# A nanobody interface with a DUF6538 domain-containing protein

Target, a DUF6538 domain-containing protein from Sphingomonadaceae: MLKMRLMTHVRRSSDGGFEVRIVVPPDLQSTVGKANLTKRLGRLSMLEANRRAAPVICHFQRVLEQARAGCDDVGPPAQTALPMSRGQT

Starting nanobody (VHH): EVQLVESGGGLVQAGGSLRLSCAASGFSVSTATSTWYRQAPGKEREWVAAININGNTLYADSVKGRFTISRDNSKNTVYLQMNSLKPEDTAVYYCNVAERLGEYRFRHYWGQGTQVTVSS

Here is the predicted structure of the unmutated complex.
Amino acid sequence: MLKMRLMTHVRRSSDGGFEVRIVVPPDLQSTVGKANLTKRLGRLSMLEANRRAAPVICHFQRVLEQARAGCDDVGPPAQTALPMSRGQT
Amino acid sequence: EVQLVESGGGLVQAGGSLRLSCAASGFSVSTATSTWYRQAPGKEREWVAAININGNTLYADSVKGRFTISRDNSKNTVYLQMNSLKPEDTAVYYCNVAERLGEYRFRHYWGQGTQVTVSS
């Protein structure tokens, strides 16, 4: 007997379907405008839910990366490039 | 060209207050999330406070109840009112603006920073 598992960030919704849900870190919530990124997948089999969730998870992770200061910055004062981010050497 | 200029830093005694300003040009602060960060020597940059386009605010736990972020759209300026200052608040304070390029696409701009020094 094989046990099918939901992927990380995939959960059952209250309507009997599935959803993707990723918590937005506090430092990004103001930029993103939400405490969570969510997308309902609908009433699907677990296999289909996991398949449909993969691109949604990738997209949400990219959104968080773009919301994070330090990625694609313009005019950075000092926070980029060096492996040691605790100040300047 | 977008420019952010921080001001209002200085030397202040513990328990004192300062008000930082971040004046923007080339961009309207009313359409963006504005964020204050700080960096002390030898430490990583720390998120301090943010105000989103709807005026909702969030604060780091270390500054809650002492600092207040606000925005004046008519002056295109974001403020950080800092009360009950402590020596551990000593840092260069940076203003950051997240320009929304799409529903989930952003571009960040930084100011040059303003030094805050809190003496015992």

## The site

The starting binder lay against two helical stretches of the target, one around S30 and T31 and the other around V63 to A67, and against the loop from R68 onward. CDR3 supplied many of the contacts, helped by CDR1 and the framework. All structures and binding outcomes described here were computed by prediction, and none was measured.

Numbering is sequential along each chain and follows no antibody scheme. Target residues are labelled as such; all others belong to the binder. Each candidate was compared with the parent, the best design at that point.

## CDR3 and the residues facing target S30

The first candidate was T33D+N96F+F106Q+R107G. In the parent, T33 hydrogen-bonded to the backbone of target S30 and touched target T31, while N96 grazed target A69. F106 rested on target T31, Q66 and A67, and R107 on target V74. With these mutations in the binder, predicted affinity fell. The candidate could not be placed reliably on the target. Losing the F106 ring may have cost nonpolar contact, but the four effects could not be separated.

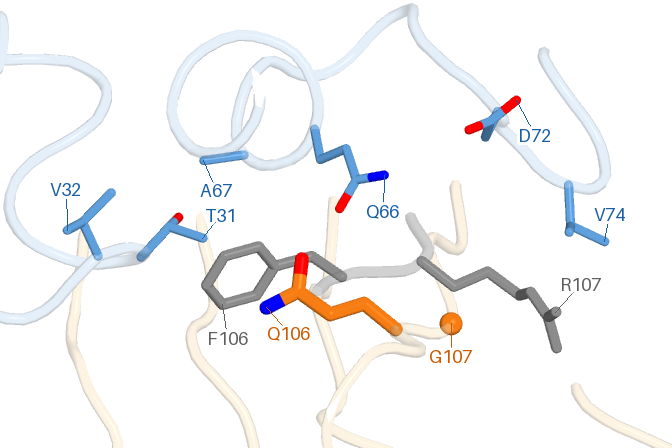
F106Q and R107G overlaid on the parent's pose near target T31, Q66, A67 and V74, with old side chains gray, new ones orange and target residues blue. In every panel, a dashed line is a polar contact in that particular model; the text follows the consensus of the predictions, so the two can differ.

In N52Y+N96L+R105K+F106E, the first three original residues only brushed target S30, A69 and Q66, respectively, whereas F106 sat against both helices. Once mutated, the binder was predicted to bind more loosely. No dependable pose emerged. A charged glutamate plausibly suited the phenylalanine's site poorly, although it was not tested alone.

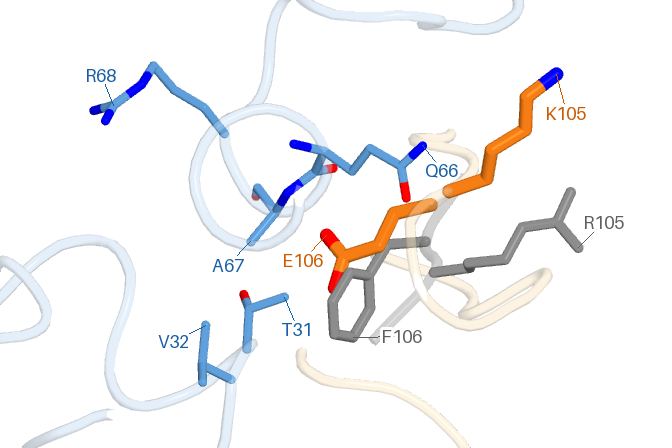
F106E and R105K overlaid on the parent's pose beside target T31, Q66 and A67.

Y104L replaced a tyrosine that hydrogen-bonded to target K34 and lay against target L37 and V63. The predicted verdict was reduced binding. The leucine's contacts were uncertain. It had no hydroxyl to offer target K34, and in this parent perhaps nothing made up for that loss.

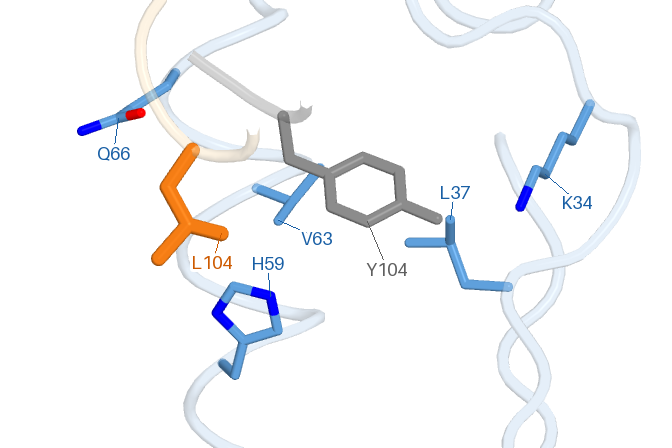
Y104L overlaid on the parent's pose among target K34, L37, H59 and V63.

N52E+Y109F altered an asparagine at the edge of target S30 and a tyrosine resting on target V74. The predicted affinity trailed that of the parent. With no reliable placement, the cost of the added charge could not be distinguished from that of the missing hydroxyl.

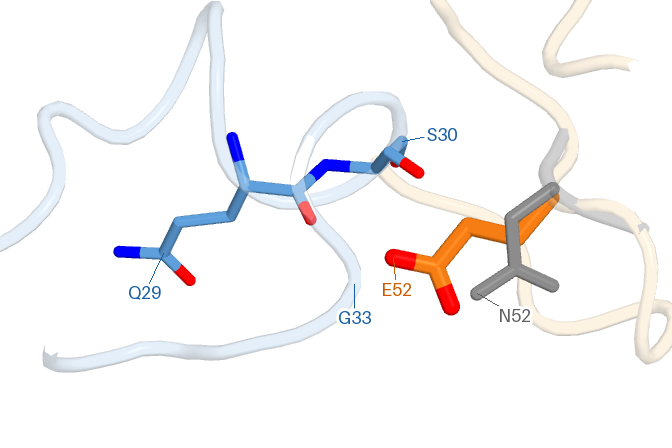
N52E overlaid on the parent's pose near target Q29, S30 and G33.

T33L+N96D changed the threonine bonded to the backbone of target S30 and the asparagine skimming target A69. With both mutations made, recognition was expected to deteriorate. The binding geometry was unresolved. Leucine could not supply the threonine's side-chain hydrogen bond, and aspartate may have brought an unpartnered charge.

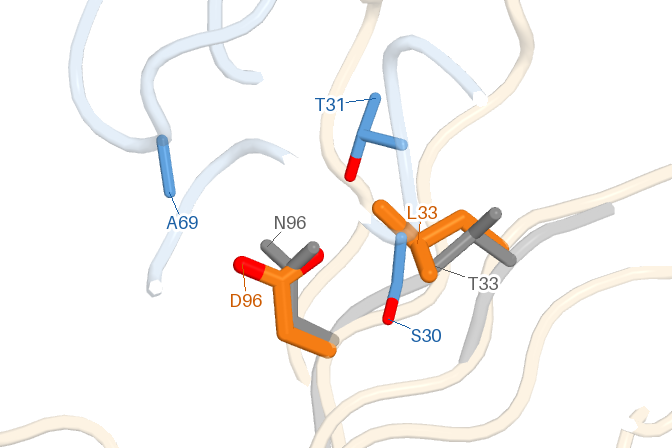
T33L and N96D overlaid on the parent's pose with target S30, T31 and A69.

## CDR2 and the flanks of CDR3

I51T affected a CDR2 residue with no consistent target contact. Predicted binding by this candidate resembled that of the parent, which was retained. Its pose was uncertain, but the outcome was consistent with a position outside this interface.

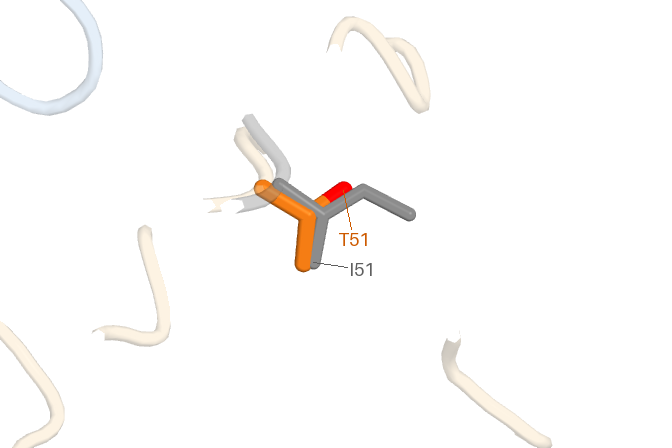
I51T, with no target residue near enough to be drawn.

Y109R replaced the ring lying on target V74. With arginine in the binder, predicted affinity held, and the mutation was not kept. R109 made no lasting contact, but the binder moved so that H108 bonded to the backbone of target R68 and W110 met target G75. These gains may have offset the lost ring contact.

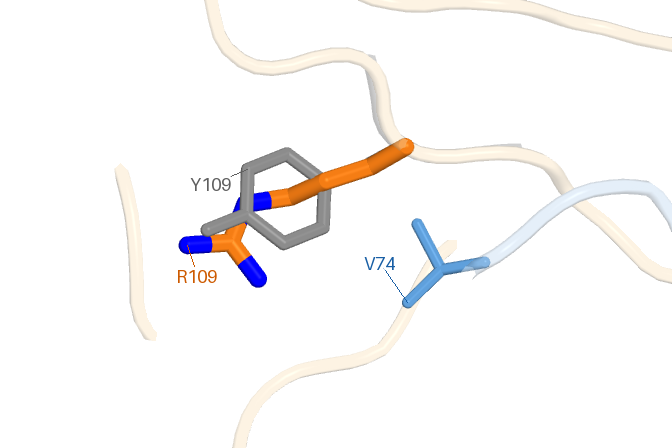
Y109R beside target V74.

T33S+N96I+R105K+F106I altered the threonine at target S30 and T31, the residues grazing target A69 and Q66, and the ring between the helices. Once mutated, the binder was predicted to hold the target more loosely. It found no credible pose. Serine and lysine were conservative replacements, so the isoleucines were the likelier cause, though none was isolated.

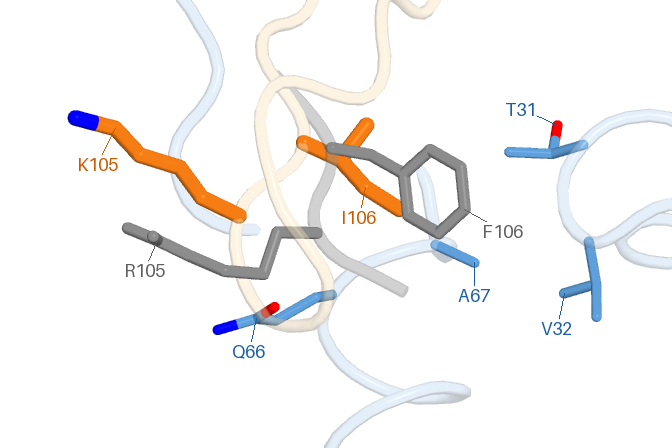
F106I and R105K overlaid on the parent's pose near target T31, Q66 and A67.

A50G removed a methyl group that just reached target S30. The computed verdict was essentially unchanged binding, and the starting design remained the parent. The candidate's placement was doubtful, but so marginal a contact had probably contributed little.

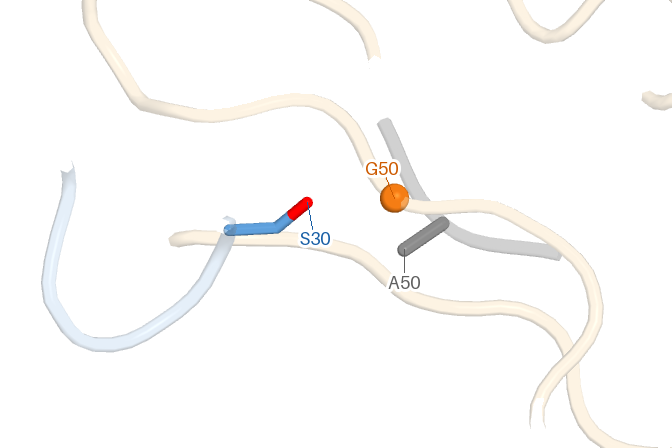
A50G next to target S30.

## The CDR loops across the two helices

The next candidate was T33S+N56I+L58N+Y104L. T33 had bonded to the backbone of target S30, N56 had no regular partner, and L58 skirted target P26, Q29 and S30. Y104 had engaged target K34, L37 and V63. The predicted affinity exceeded that of the parent, and all four mutations were carried forward.

In the altered pose, S33 bonded to the backbone of target T31, N58 bonded to that of target P26, and I56 grazed target S30. L104 lay along target H59, R62 and V63, and E103 gained a hydrogen bond to target H59, while R100 lost its bond to target T31. Y104L had been unfavorable alone, so its effect apparently depended on its companions, or their benefit outweighed its cost.

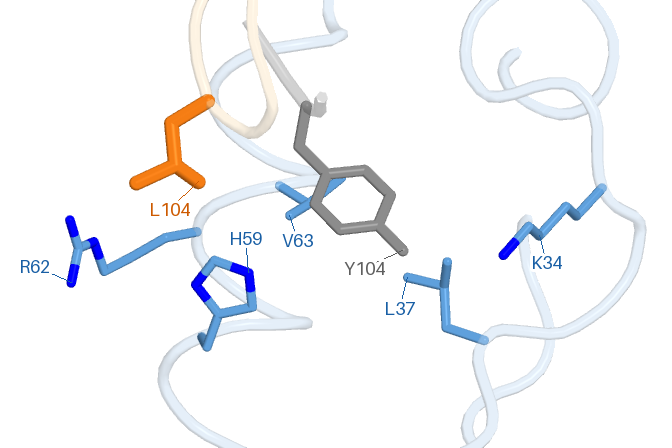
Y104L among target K34, L37, H59, R62 and V63.

I51T was then tried in this parent, where I51 lightly touched target S30. With the mutation made, recognition was expected to improve, and the candidate became the parent. T51 itself still only grazed target S30, but the binder settled differently: N52 bonded to that residue's backbone, and I56 leaned on target Q29 and S30. Threonine probably acted indirectly by adjusting CDR2, which may have helped only once the earlier mutations were present.

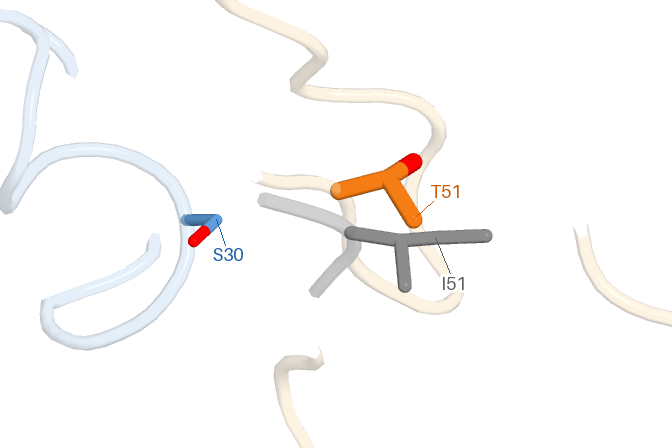
I51T near target S30.

T51I+F106Y restored isoleucine at the edge of target S30 and added a hydroxyl to the ring on target T31, Q66 and A67. Predicted binding by this candidate trailed the parent's by a wide margin. No trustworthy pose was obtained. The reversion presumably surrendered the preceding gain, and the hydroxyl may also have fitted poorly.

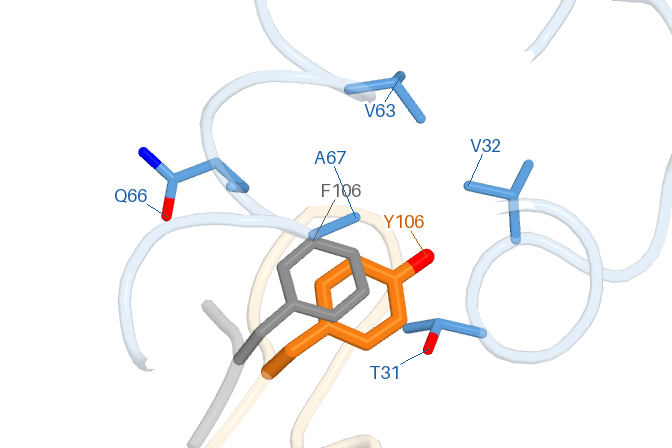
F106Y among target T31, V32, V63, Q66 and A67.

N52D+A98G+E103A+F106G changed the hydrogen-bond partners of target S30 (N52) and target H59 (E103), an alanine brushing target T31, and the ring between the helices. With these in the binder, predicted affinity fell sharply. The complex was poorly defined. Aspartate could not donate a hydrogen bond to a backbone carbonyl, alanine and glycine stripped away contacts, and two new glycines may have loosened CDR3. No single cause could be assigned.

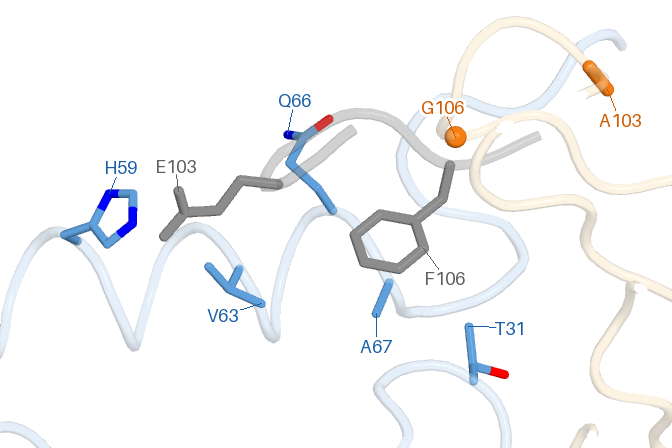
F106G and E103A overlaid on the parent's pose with target T31, H59, V63, Q66 and A67.

A32G+R105V changed two residues, in CDR1 and CDR3, that lacked persistent target contacts. Once mutated, the binder was predicted to bind more tightly, and both mutations were kept. The pose moved, yet neither new residue engaged the target, so the contacts did not explain the gain. An effect on loop shape was possible.

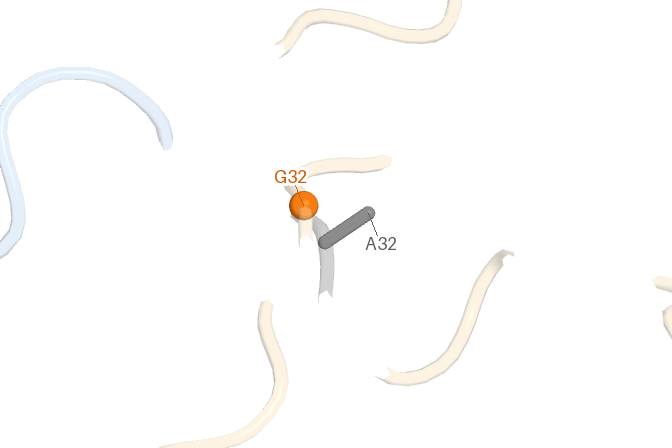
A32G, with no target residue within drawing range.

## Positions 58, 106 and their surroundings

N58S shortened an asparagine that now rested on target P26 and hydrogen-bonded to both its backbone and target Q29. The predicted verdict was greatly reduced binding. Serine only skimmed target P26 and S30, and as the binder moved, I56 lost target S30 and F106 lost a contact it had acquired with target V63. The amide's reach and paired hydrogen bonds probably helped seat the whole interface.

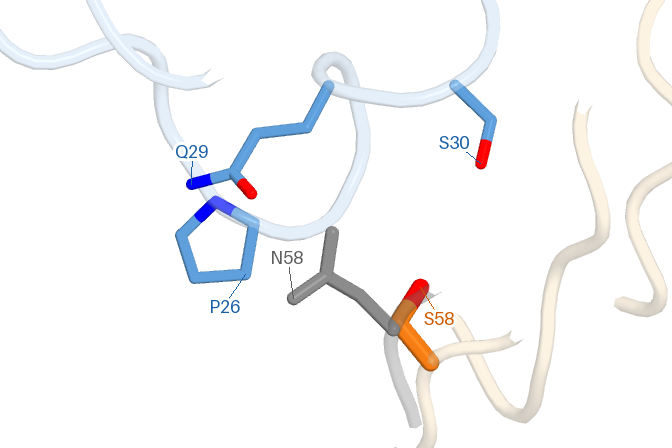
N58S facing target P26, Q29 and S30.

In the parent of A50S+R100H+L104F+F106L, A50 grazed target S30 and R100 bonded to the backbone of target V32. L104 covered target H59, R62 and V63, and F106 covered target T31, V63, Q66 and A67. The candidate's predicted affinity fell far short of the parent's.

In a displaced pose, S50 and I56 formed hydrogen bonds with target S30, H100 with target T31, and H108 with target Q66. However, F104 kept only target V63, and L106 only target T31 and A67. N58 lost both hydrogen bonds, and E103 lost its bond to target H59. The new polar contacts apparently could not replace the original fit.

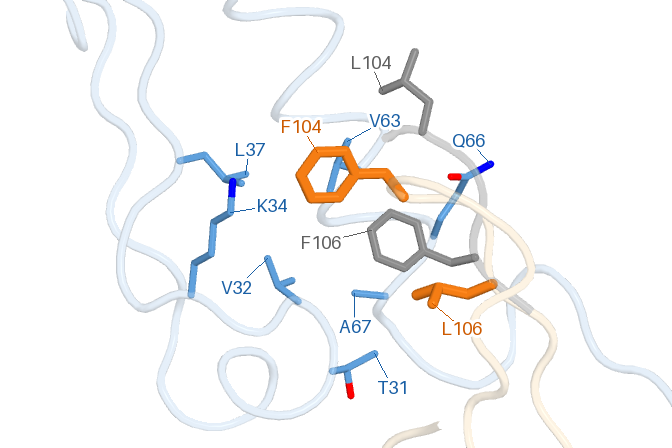
F106L and L104F near target T31, K34, L37, V63, Q66 and A67.

F106I changed only the ring spanning target T31, V63, Q66 and A67. With this mutation, recognition was expected to deteriorate. Isoleucine kept the other contacts but missed target V63. H108 gained bonds to the backbone of target Q66 and R68, while N58 lost both of its bonds and R100 lost its bond to target V32. Hydrophobicity alone seemed insufficient without the ring's reach and flat shape.

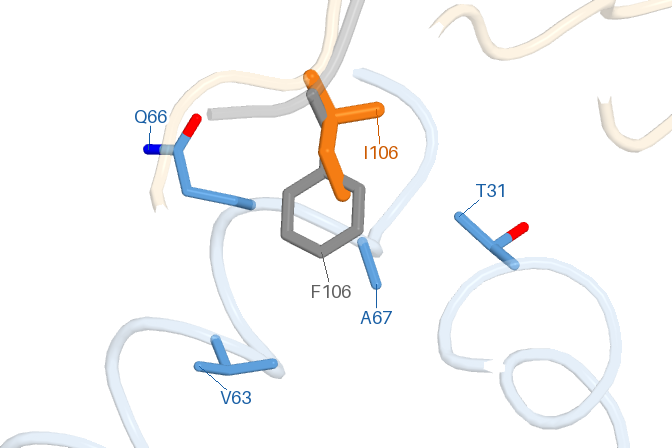
F106I among target T31, V63, Q66 and A67.

T51S+N58Q+A98L+H108Y altered the residues grazing target S30 and T31 (T51 and A98) and the asparagine bonded to target P26 and Q29. It also replaced H108, which bonded to the backbone of target A67 and lay on target R68 and A69. Predicted binding by this candidate was much weaker than the parent's. Its position on the target was unresolved. Three side chains had grown, possibly causing crowding or misaligning hydrogen bonds.

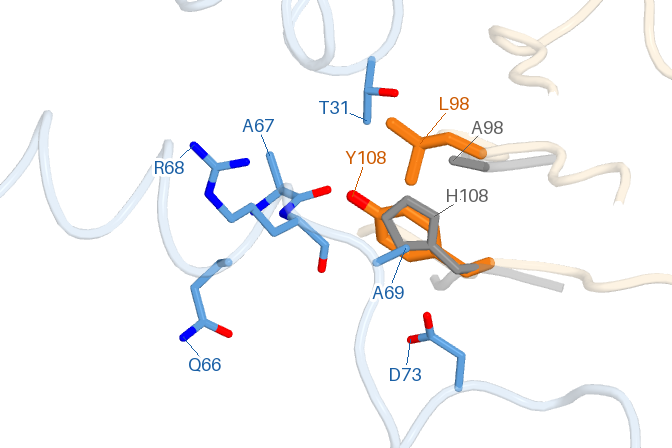
H108Y and A98L overlaid on the parent's pose near target T31, A67, R68 and A69.

## The interface as a whole

The best design carried A32G+T33S+I51T+N56I+L58N+Y104L+R105V. It was predicted to bind far better than the starting nanobody, with moderate confidence in the modelled interface.

Final sequence: EVQLVESGGGLVQAGGSLRLSCAASGFSVSTGSSTWYRQAPGKEREWVAATNINGITNYADSVKGRFTISRDNSKNTVYLQMNSLKPEDTAVYYCNVAERLGELVFRHYWGQGTQVTVSS

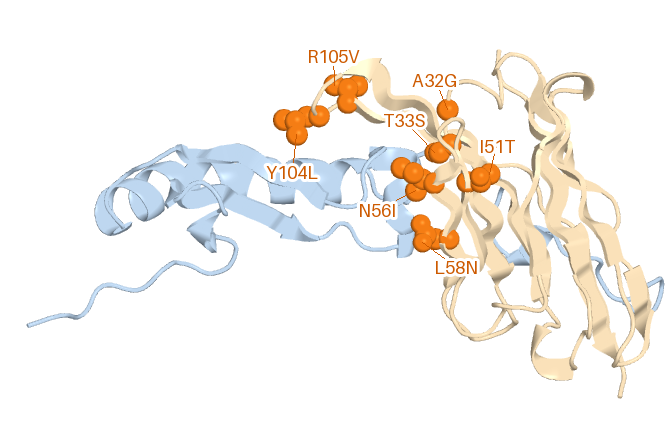
The final complex, with the target pale blue, the binder pale orange and side chains that differ from the start as orange spheres.

Along target P26 to V32, the predictions favored well-placed hydrogen-bonding groups, several directed at the backbone. Asparagine at 58 had the clearest support, with S33, N52 and R100 also bonding and W47 and I56 adding nonpolar contact. Threonine at 51 helped in the remodelled CDR2, and G32 and V105 helped as a pair without engaging the target.

Between the helices, the predictions favored phenylalanine at 106: every candidate that replaced it fared worse, although only isoleucine was tested alone. E103 paired with target H59, and L104 suited target H59 to V63 in the company of its partner mutations. H108 and W110 covered the loop around target A69.

The predictions argued against shortening N58, replacing F106, or trading their contacts for hydrogen bonds elsewhere. Acidic residues at 33, 52 or 96, and hydrophobic ones at 96, also appeared only in poorer candidates, but always alongside other mutations, so the case for avoiding them was weaker.